User: The target is a CAP domain-containing protein from Ottowia sp.

Target sequence: MSELLSEINTVRDTARTCGTVSMPKALPLSWNAALASAATVHSTDMATNNFFSHVGSNGSTFDQRITAAGYSWSAIAENIAAGNSTAAATVAQWVASAPHCQAMMSATYVDVGGSCMYNANSTYRYYWTIDLGKP

Starting minibinder: MVEEVKERMRAALEDAEEEELAEGLYLLRGRNEHGQEVEVYVDAEGIIKIYYVDEPPDLVLLFKDVEDALDFLKGR

Backbone model:
């Protein structure tokens, strides 16, 4: 959790171009326990049940997971990734994709929570979720 | 109110195609000003969901405020 937050906030601390979209540097995000809980539920689901999707194995949507975890929001976003074993590589993968980079750089969000789950018997082994929020 | 939110989101897309999936639930498909292909859902309560079609890994966004959704599409 602290490594993931540190990597995300390092990305936000420098203005950057996401694909062709210029993004100014953004304020650091605050770690939020409810968003982290929602992200953990989803990473656990993907790793355990061997799938990669924003829709949970029980049909849950990311907003349902976030609301169930106790976070009230006016804007939220979810980035998922799979395969990388480190937070640094995962964040770099998101930065390399224009819309994921834009979500990570957006001044709209103030809170973040994230998780990674490992399953040696799954297709990608490492499953990452971050949920971004604005109350 | 859903009609105004839908029309504002439509106006932000090039080559927009519009479909009513159910009463008060709209899907817009198009490209934003940066050429990114998106699917935008607007429900009867005016809540906006955005998927980016062409870019793995996966991203989904939800907004209760149309201004926040427009800001995101414009890269702000």
């Amino acid at each position: 959790m602290s490594e993931l937050l540190s990597e995300i906030n390092t990305v936000r601390d420098t203005a950057r171009t996401c694909g062709t979209v210029s993004m100014p540097k953004a304020l650091p995000l605050s770690w939020n326990a409810a968003l982290a809980s929602a992200a953990t539920v989803h990473s656990t689901d993907m790793a355990t049940n061997n799938f990669f999707s924003h829709v949970g194995s029980n049909g849950s949507t990311f907003d349902q997971r976030i609301t169930a975890a106790g976070y009230s929001w006016s804007a939220i976003a979810e980035n998922i990734a799979a395969g990388n074993s480190t937070a640094a590589a995962t964040v770099a993968q998101w930065v390399a994709s224009a819309p994921h980079c834009q979500a990570m750089m957006s001044a709209t969000y103030v809170d973040v929570g994230g998780s990674c789950m490992y399953n040696a018997n799954s297709t990608y082994r490492y499953y990452w979720t971050i949920d971004l929020g604005k109350p | 109110m859903v009609e105004e939110v839908k029309e504002r989101m439509r106006a932000a897309l090039e080559d927009a195609e519009e479909e009513e999936l159910a009463e008060g639930l709209y899907l817009l498909r198009g490209r934003n000003e940066h050429g990114q292909e998106v699917e935008v859902y607007v429900d009867a309560e005016g809540i906006i969901k955005i998927y980016y079609v062409d870019e793995p890994p996966d991203l989904v966004l939800l907004f209760k405020d149309v201004e926040d959704a427009l800001d995101f599409l414009k890269g702000r």

Advisor: Every structure and every effect on binding described here is a computed prediction, not a measurement.

User: With the starting binder as the template, what does p.Tyr52His + p.Pro56Leu do?

Advisor: Binder Tyr52 rests against target Pro99, while Pro56, in a loop, only grazes target Ser97 and His100. The mutant is predicted to destabilize the complex greatly. His52 still meets Pro99, and Leu56 reaches target Phe52 and Tyr124. A more polar ring or a looser loop may outweigh those new contacts, but the two effects cannot be separated.

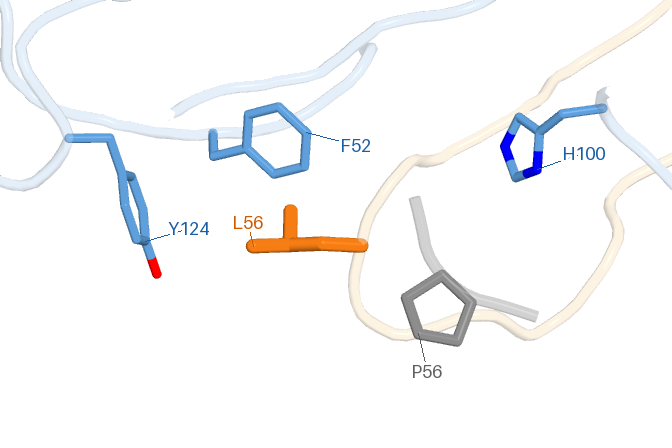
The p.Pro56Leu edit, with the old side chain gray, the new one orange, and target Phe52, His100 and Tyr124 blue. Only one of the repeated predictions is pictured each time, with dashes for its possible hydrogen bonds; the description keeps to bonds found in a majority of the models.

User: What about p.Phe63Leu?

Advisor: Phe63, on the binder's fifth strand, lies against target Ala75. The calculation strongly disfavors this edit. Leu63 touches the same alanine, so the contacts alone do not explain it; perhaps a broad ring covers so small a residue better.

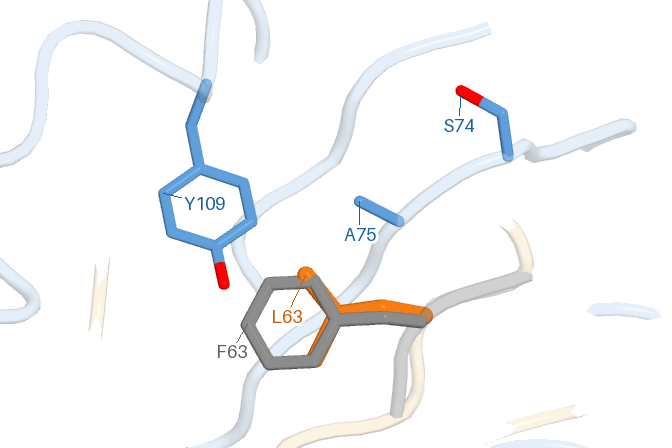
The p.Phe63Leu edit beside target Ser74, Ala75 and Tyr109.

User: And p.Leu59Phe + p.Lys64Tyr?

Advisor: Binder Leu59 touches target Pro99, His100 and Ala103, and its backbone hydrogen-bonds to His54 and His100. Binder Lys64 contacts target Trp73 and Ser74, bonding to the backbone of each. Together the edits are predicted to be very damaging. The binder has no reliable placement, so new contacts cannot be read. Either bulky ring might disturb its end of the strand.

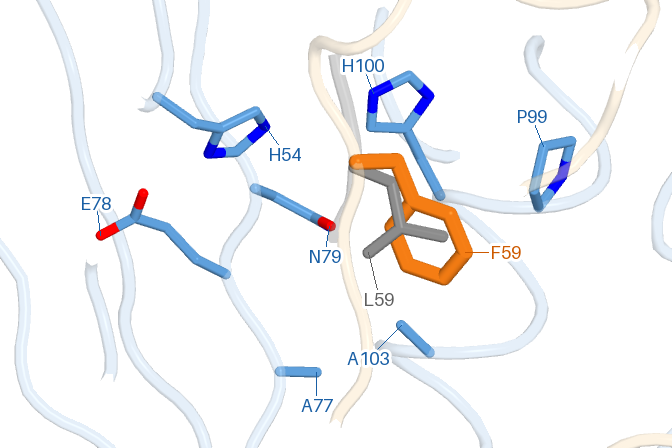
The p.Leu59Phe edit among target His54, Asn79, Pro99, His100 and Ala103.

User: How does p.Asp58Glu + p.Phe72Asn fare?

Advisor: The backbone of binder Asp58 hydrogen-bonds to target His54, Ile80 and His100, while Phe72, on a binder helix, touches target Gln102 and Ala103. This pair is expected to hurt. Glu58 keeps only the His54 bond, Asn72 just brushes Gln102, and binder Leu59 loses its bonds to both histidines. New contacts from binder Glu55 and Pro57 apparently do not make up the loss.

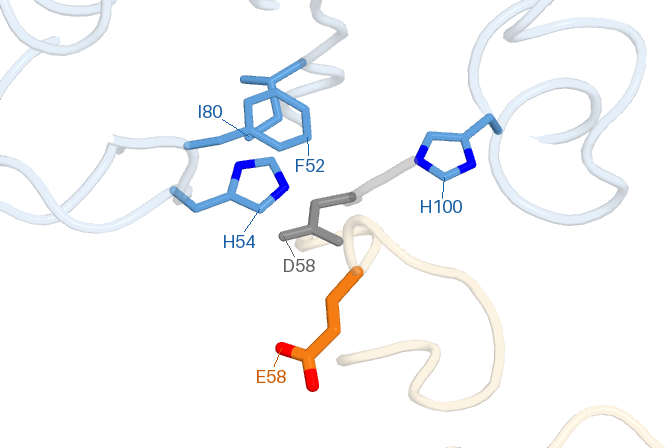
The p.Asp58Glu edit with target Phe52, His54, Ile80 and His100.

User: What happens with p.Gly75Arg?

Advisor: Binder Gly75 lies at the fringe of target Val21, Ser22, Met23 and Gln102. A large destabilization of the complex is predicted. Arg75 leans on Met23, and a separate binder loop rearranges: Pro57 gives up target His100 to Asp58, which loses its packing against target His54. A long side chain here may nudge the whole binder.

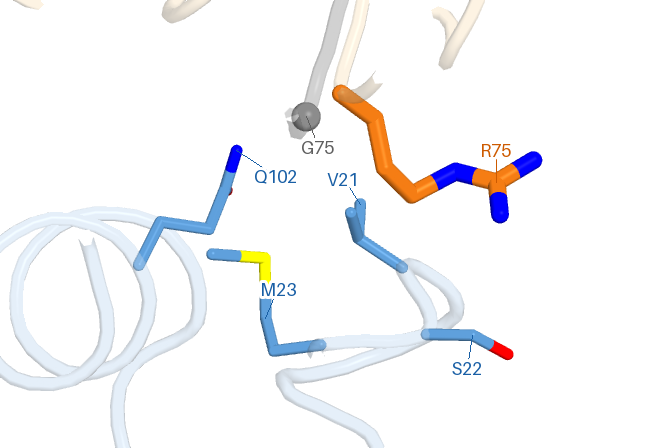
The p.Gly75Arg edit near target Val21, Ser22, Met23 and Gln102.

User: What about p.Leu61Phe?

Advisor: Leu61, midway along the binder's fifth strand, touches target Ala77. The edit is predicted to stabilize the complex, and this mutant becomes the template. Phe61 spans target Ala77 and Ala103, probably filling space that these small residues leave between a strand and a helix. Binder Asp58 also takes over from Pro57 in bonding to target His100, but that happens with p.Gly75Arg too, so the ring is the likelier explanation.

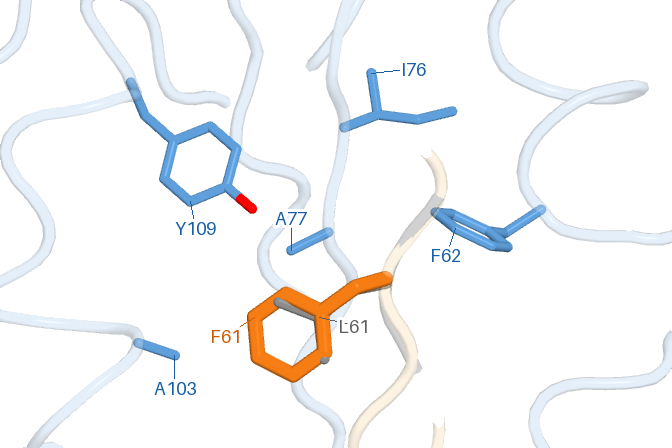
The p.Leu61Phe edit among target Phe62, Ile76, Ala77, Ala103 and Tyr109.

User: And p.Pro57Ile + p.Phe61Met?

Advisor: Binder Pro57 now only skims target His54 and Ile80, while Phe61 bridges the two target alanines. The mutant is heavily disfavored by the calculation. No dependable bound arrangement emerges. Losing the ring, the proline's rigidity or both could be responsible.

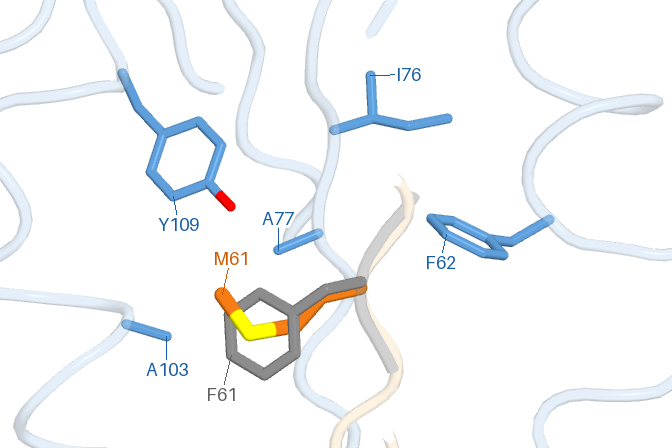
The p.Phe61Met edit with target Phe62, Ile76, Ala77, Ala103 and Tyr109.

User: What does p.Leu62Ile do?

Advisor: Binder Leu62 nestles among target Phe62, Asp63, Trp73 and Ile76, pairing its backbone with that of Ile76. The swap is expected to hurt badly. Ile62 keeps all these partners, but binder Asp58 loses target Phe52 and its backbone bond to Ile80, turning toward Ser53 and His54. Isoleucine branches closer to the backbone, which may shift the strand enough to disturb the preceding loop.

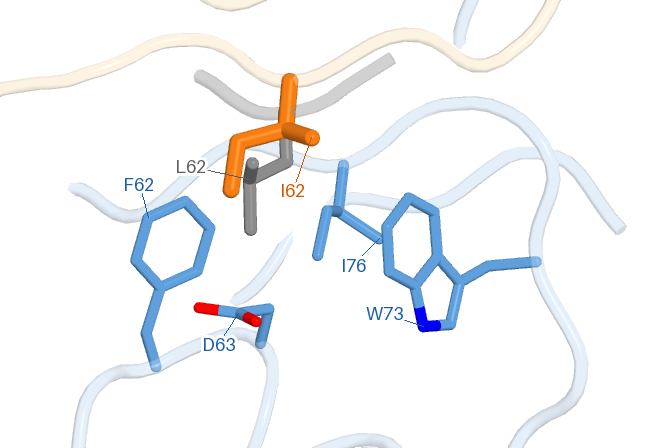
The p.Leu62Ile edit among target Phe62, Asp63, Trp73 and Ile76.

User: How about p.Tyr52Phe + p.Asp54Ser?

Advisor: Binder Tyr52 sits against target Pro99, and binder Asp54 has no lasting target contact. The calculation favors the pair, which joins p.Leu61Phe in the template. The new phenylalanine still touches Pro99 and Ser54 remains free, so the contacts offer no explanation. Shedding a hydroxyl near a nonpolar proline might help, as might removing a loop charge, but neither edit can be credited alone.

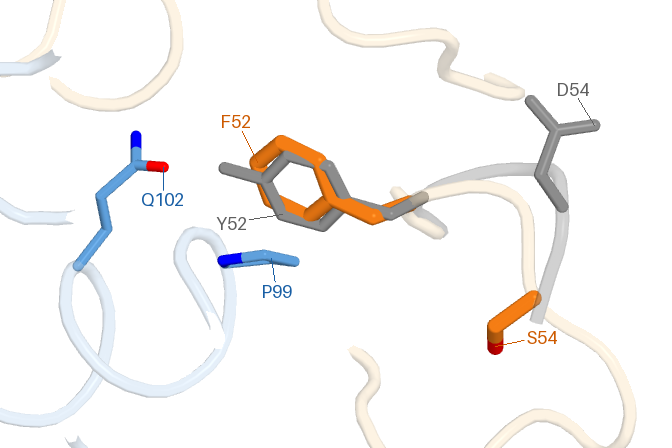
The p.Tyr52Phe + p.Asp54Ser edits with target Pro99 and Gln102.

User: What happens with p.Asp58Pro?

Advisor: In this template, binder Asp58 touches target Phe52, hydrogen-bonds to His100, and uses its backbone to bond to His54 and Ile80. Proline is predicted to be highly damaging. The binder's position becomes uncertain. Proline has neither a backbone NH nor a carboxylate, so it probably cannot sustain that network.

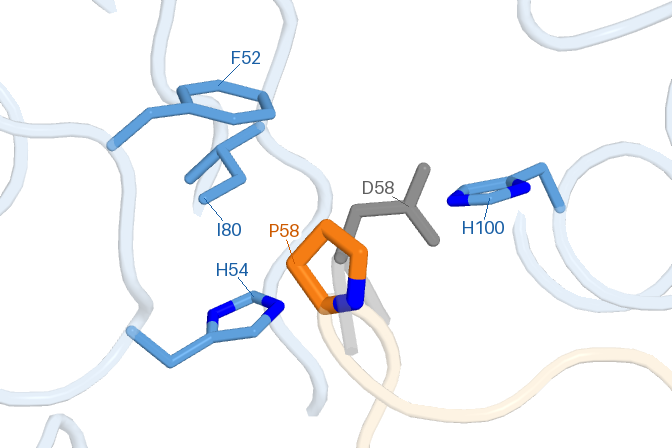
The p.Asp58Pro edit beside target Phe52, His54, Ile80 and His100.

User: And p.Leu59Ala?

Advisor: Binder Leu59 fits against target Asn79, Pro99 and His100, with a backbone bond to His54. Shortening it is predicted to destabilize the complex sharply. Ala59 retains only Pro99 and His100. Binder Pro56 and Asp58 also let go of target Phe52, and the backbone bond from Asp58 to target Ile80 disappears. Leucine's bulk seems to help seat the neighboring loop.

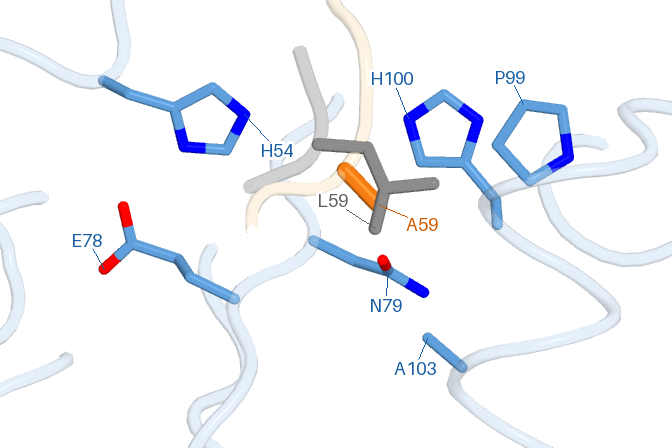
The p.Leu59Ala edit among target His54, Asn79, Pro99 and His100.

User: What about p.Leu59Ala + p.Val60Ile?

Advisor: Binder Leu59 has the contacts just described, and Val60 touches target His54 and Phe62 while pairing with the Glu78 backbone. This mutant is strongly disfavored. Ile60 preserves valine's contacts, but the losses seen with Ala59 alone recur, although binder Pro57 picks up target Phe52. The alanine is probably enough to account for the result.

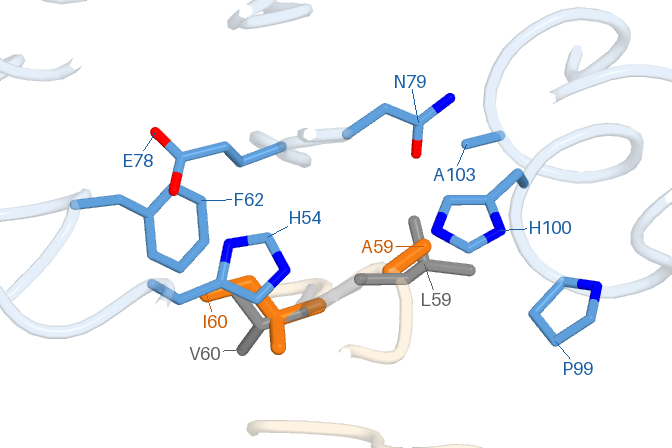
The p.Leu59Ala + p.Val60Ile edits with target His54, Phe62, Glu78, Pro99 and His100.

User: How does p.Val60Ile + p.Leu62Ile fare?

Advisor: Binder Val60 and Leu62 both touch target Phe62, and their backbones pair with target Glu78 and Ile76, respectively. The combination is expected to hurt severely. The prediction cannot settle on a bound position. Ile62 is already disfavored alone, and a second isoleucine on the same face of the strand may add crowding.

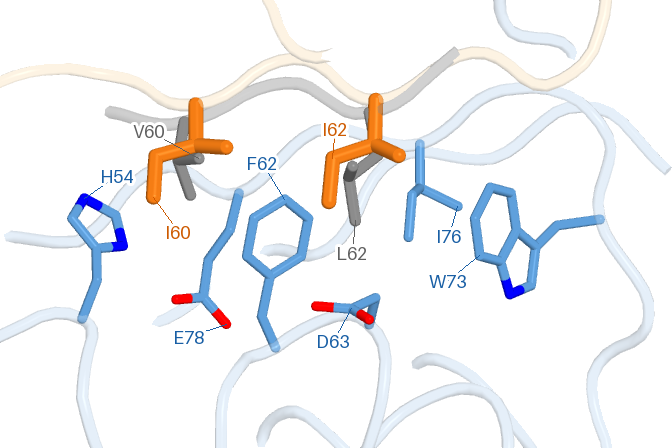
The p.Val60Ile + p.Leu62Ile edits with target His54, Phe62, Trp73, Ile76 and Glu78.

User: What does p.Ala16Val do?

Advisor: Ala16 sits in a binder loop without persistent target contact. The edit is predicted to be tolerated, with essentially no change, and the template stays as it is. Val16 does not engage the target either, which likely explains the indifference.

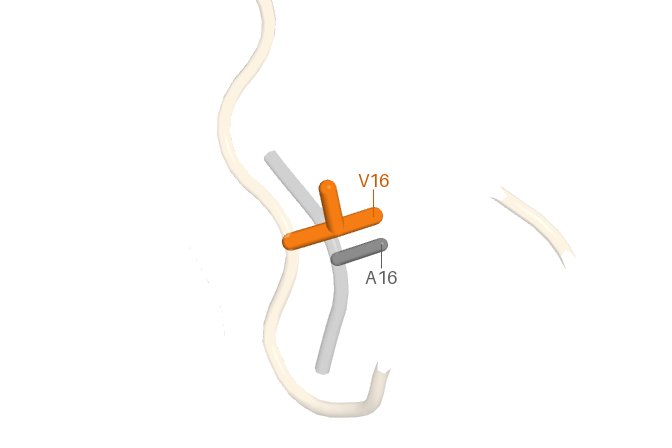
A close view of the binder's p.Ala16Val edit.

User: And p.Asp65Lys?

Advisor: Binder Asp65, in the loop after the fifth strand, makes only glancing contact with target Ser74. The calculation is about neutral, and the edit is not carried forward. Lys65 is just as marginal a neighbor, suggesting that charge matters little here.

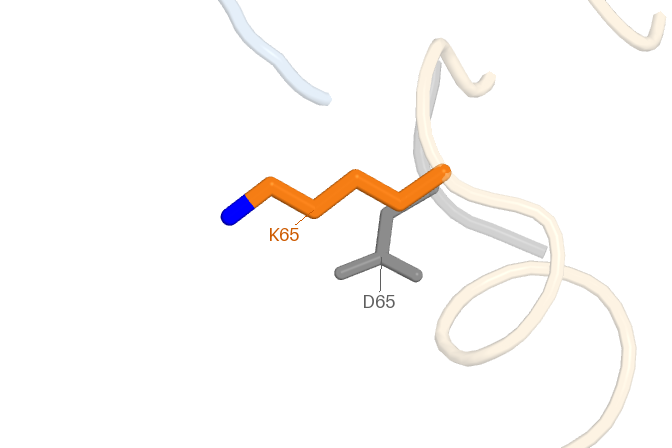
A close view of the binder's p.Asp65Lys edit.

User: What about p.Asp58Asn + p.Phe61Tyr?

Advisor: Binder Asp58 engages target Phe52, His54, Ile80 and His100, and binder Phe61 covers target Ala77 and Ala103. Major damage to the complex is predicted. No trustworthy placement remains. Asparagine may be a poorer partner for His100, or tyrosine may push a hydroxyl into a nonpolar space; this mutant cannot distinguish them.

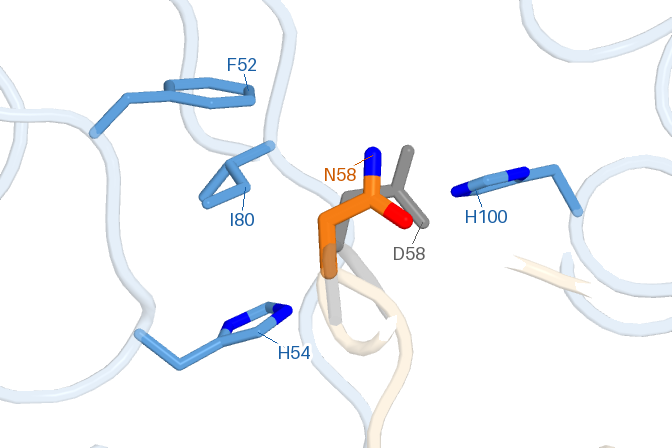
The p.Asp58Asn edit beside target Phe52, His54, Ile80 and His100.

User: What happens with p.Asp58Pro + p.Leu59Ala?

Advisor: Binder Asp58 bonds to target His54, Ile80 and His100, while Leu59 meets target His54, Asn79, Pro99 and His100. The pair is predicted to destabilize the complex greatly. Pro58 holds only a backbone bond to His54, and Ala59 only its contacts with Pro99 and His100. Binder Pro57 and Val60 gain some packing, apparently too little to offset two edits that are each disfavored alone.

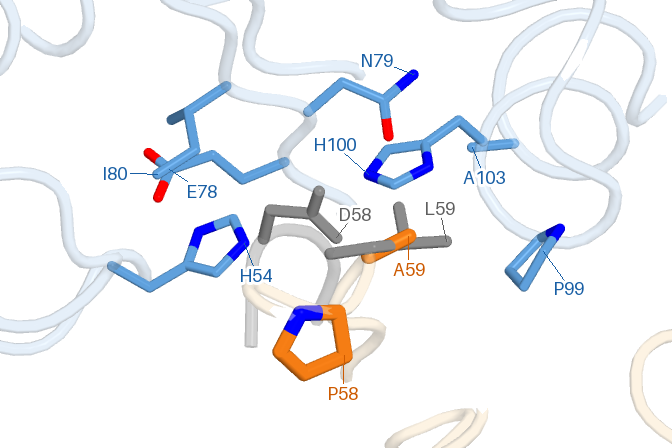
The p.Asp58Pro + p.Leu59Ala edits with target His54, Asn79, Ile80, Pro99 and His100.

User: How about p.Leu59Ala + p.Leu62Ile?

Advisor: Binder Leu59 lies against target Asn79, Pro99 and His100, and Leu62 against target Phe62, Asp63, Trp73 and Ile76. The mutant is expected to hurt, though less dramatically than either edit does alone against its own template. Ile62 keeps its partners, Ala59 loses target Asn79 and His54, and binder Asp58 loses target Phe52 and Ile80. New backbone bonds from binder Ala59 and Pro57 to target His100 may soften the loss.

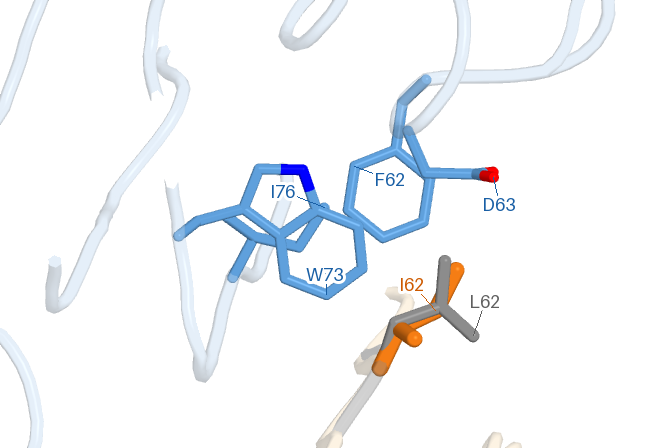
The p.Leu62Ile edit beside target Phe62, Asp63, Trp73 and Ile76.

User: Which design comes out best overall?

Advisor: The template carrying p.Tyr52Phe + p.Asp54Ser + p.Leu61Phe, which the calculation favors by a wide margin over the start and whose interface is confidently predicted.

Its sequence: MVEEVKERMRAALEDAEEEELAEGLYLLRGRNEHGQEVEVYVDAEGIIKIYFVSEPPDLVFLFKDVEDALDFLKGR

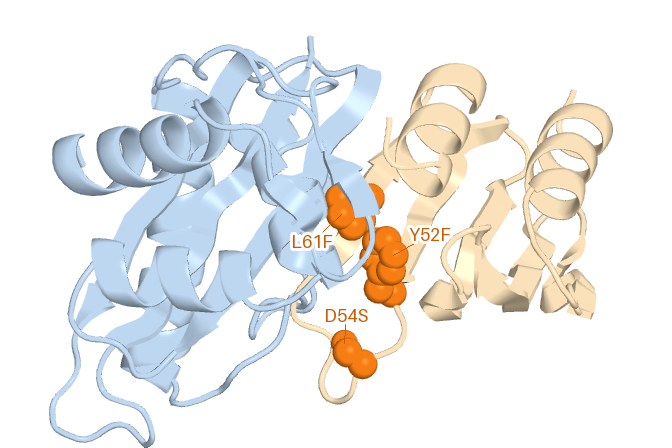
The whole final complex, with the target pale blue, the binder pale orange, and side chains that differ from the start as orange spheres.

User: What does this target want from a binder?

Advisor: The predictions favor a strand laid alongside the target's own, with the backbones of binder residues 58, 60, 62 and 64 bonded to target Ile80, Glu78, Ile76 and Ser74. Along it, they prefer aspartate at 58 for target His100, leucine at 59 against target Asn79 and Pro99, and leucine at 62 beside target Phe62 and Trp73. Phenylalanine is favored over leucine at both 61 and 63, where the target presents small alanines. Binder Val60 and Lys64 are sensible to keep, although neither is changed in isolation.

Around that strand, binder Phe52 covers target Pro99, an edit favored jointly with Ser54. Binder His34 touches target Val21, Gln36 hydrogen-bonds to target Gln102, and Asp68 forms a salt bridge with target Lys134, though no mutant tests those contacts.

In the binder, the predictions argue against proline at 58, alanine at 59, isoleucine at 62 and arginine in place of Gly75. Glutamate or asparagine at 58 and methionine or tyrosine at 61 are suspect, but appear only alongside other edits. Peripheral positions 16 and 65 tolerate the changes tried, whereas on the central strand even a conservative swap can be very costly to predicted binding.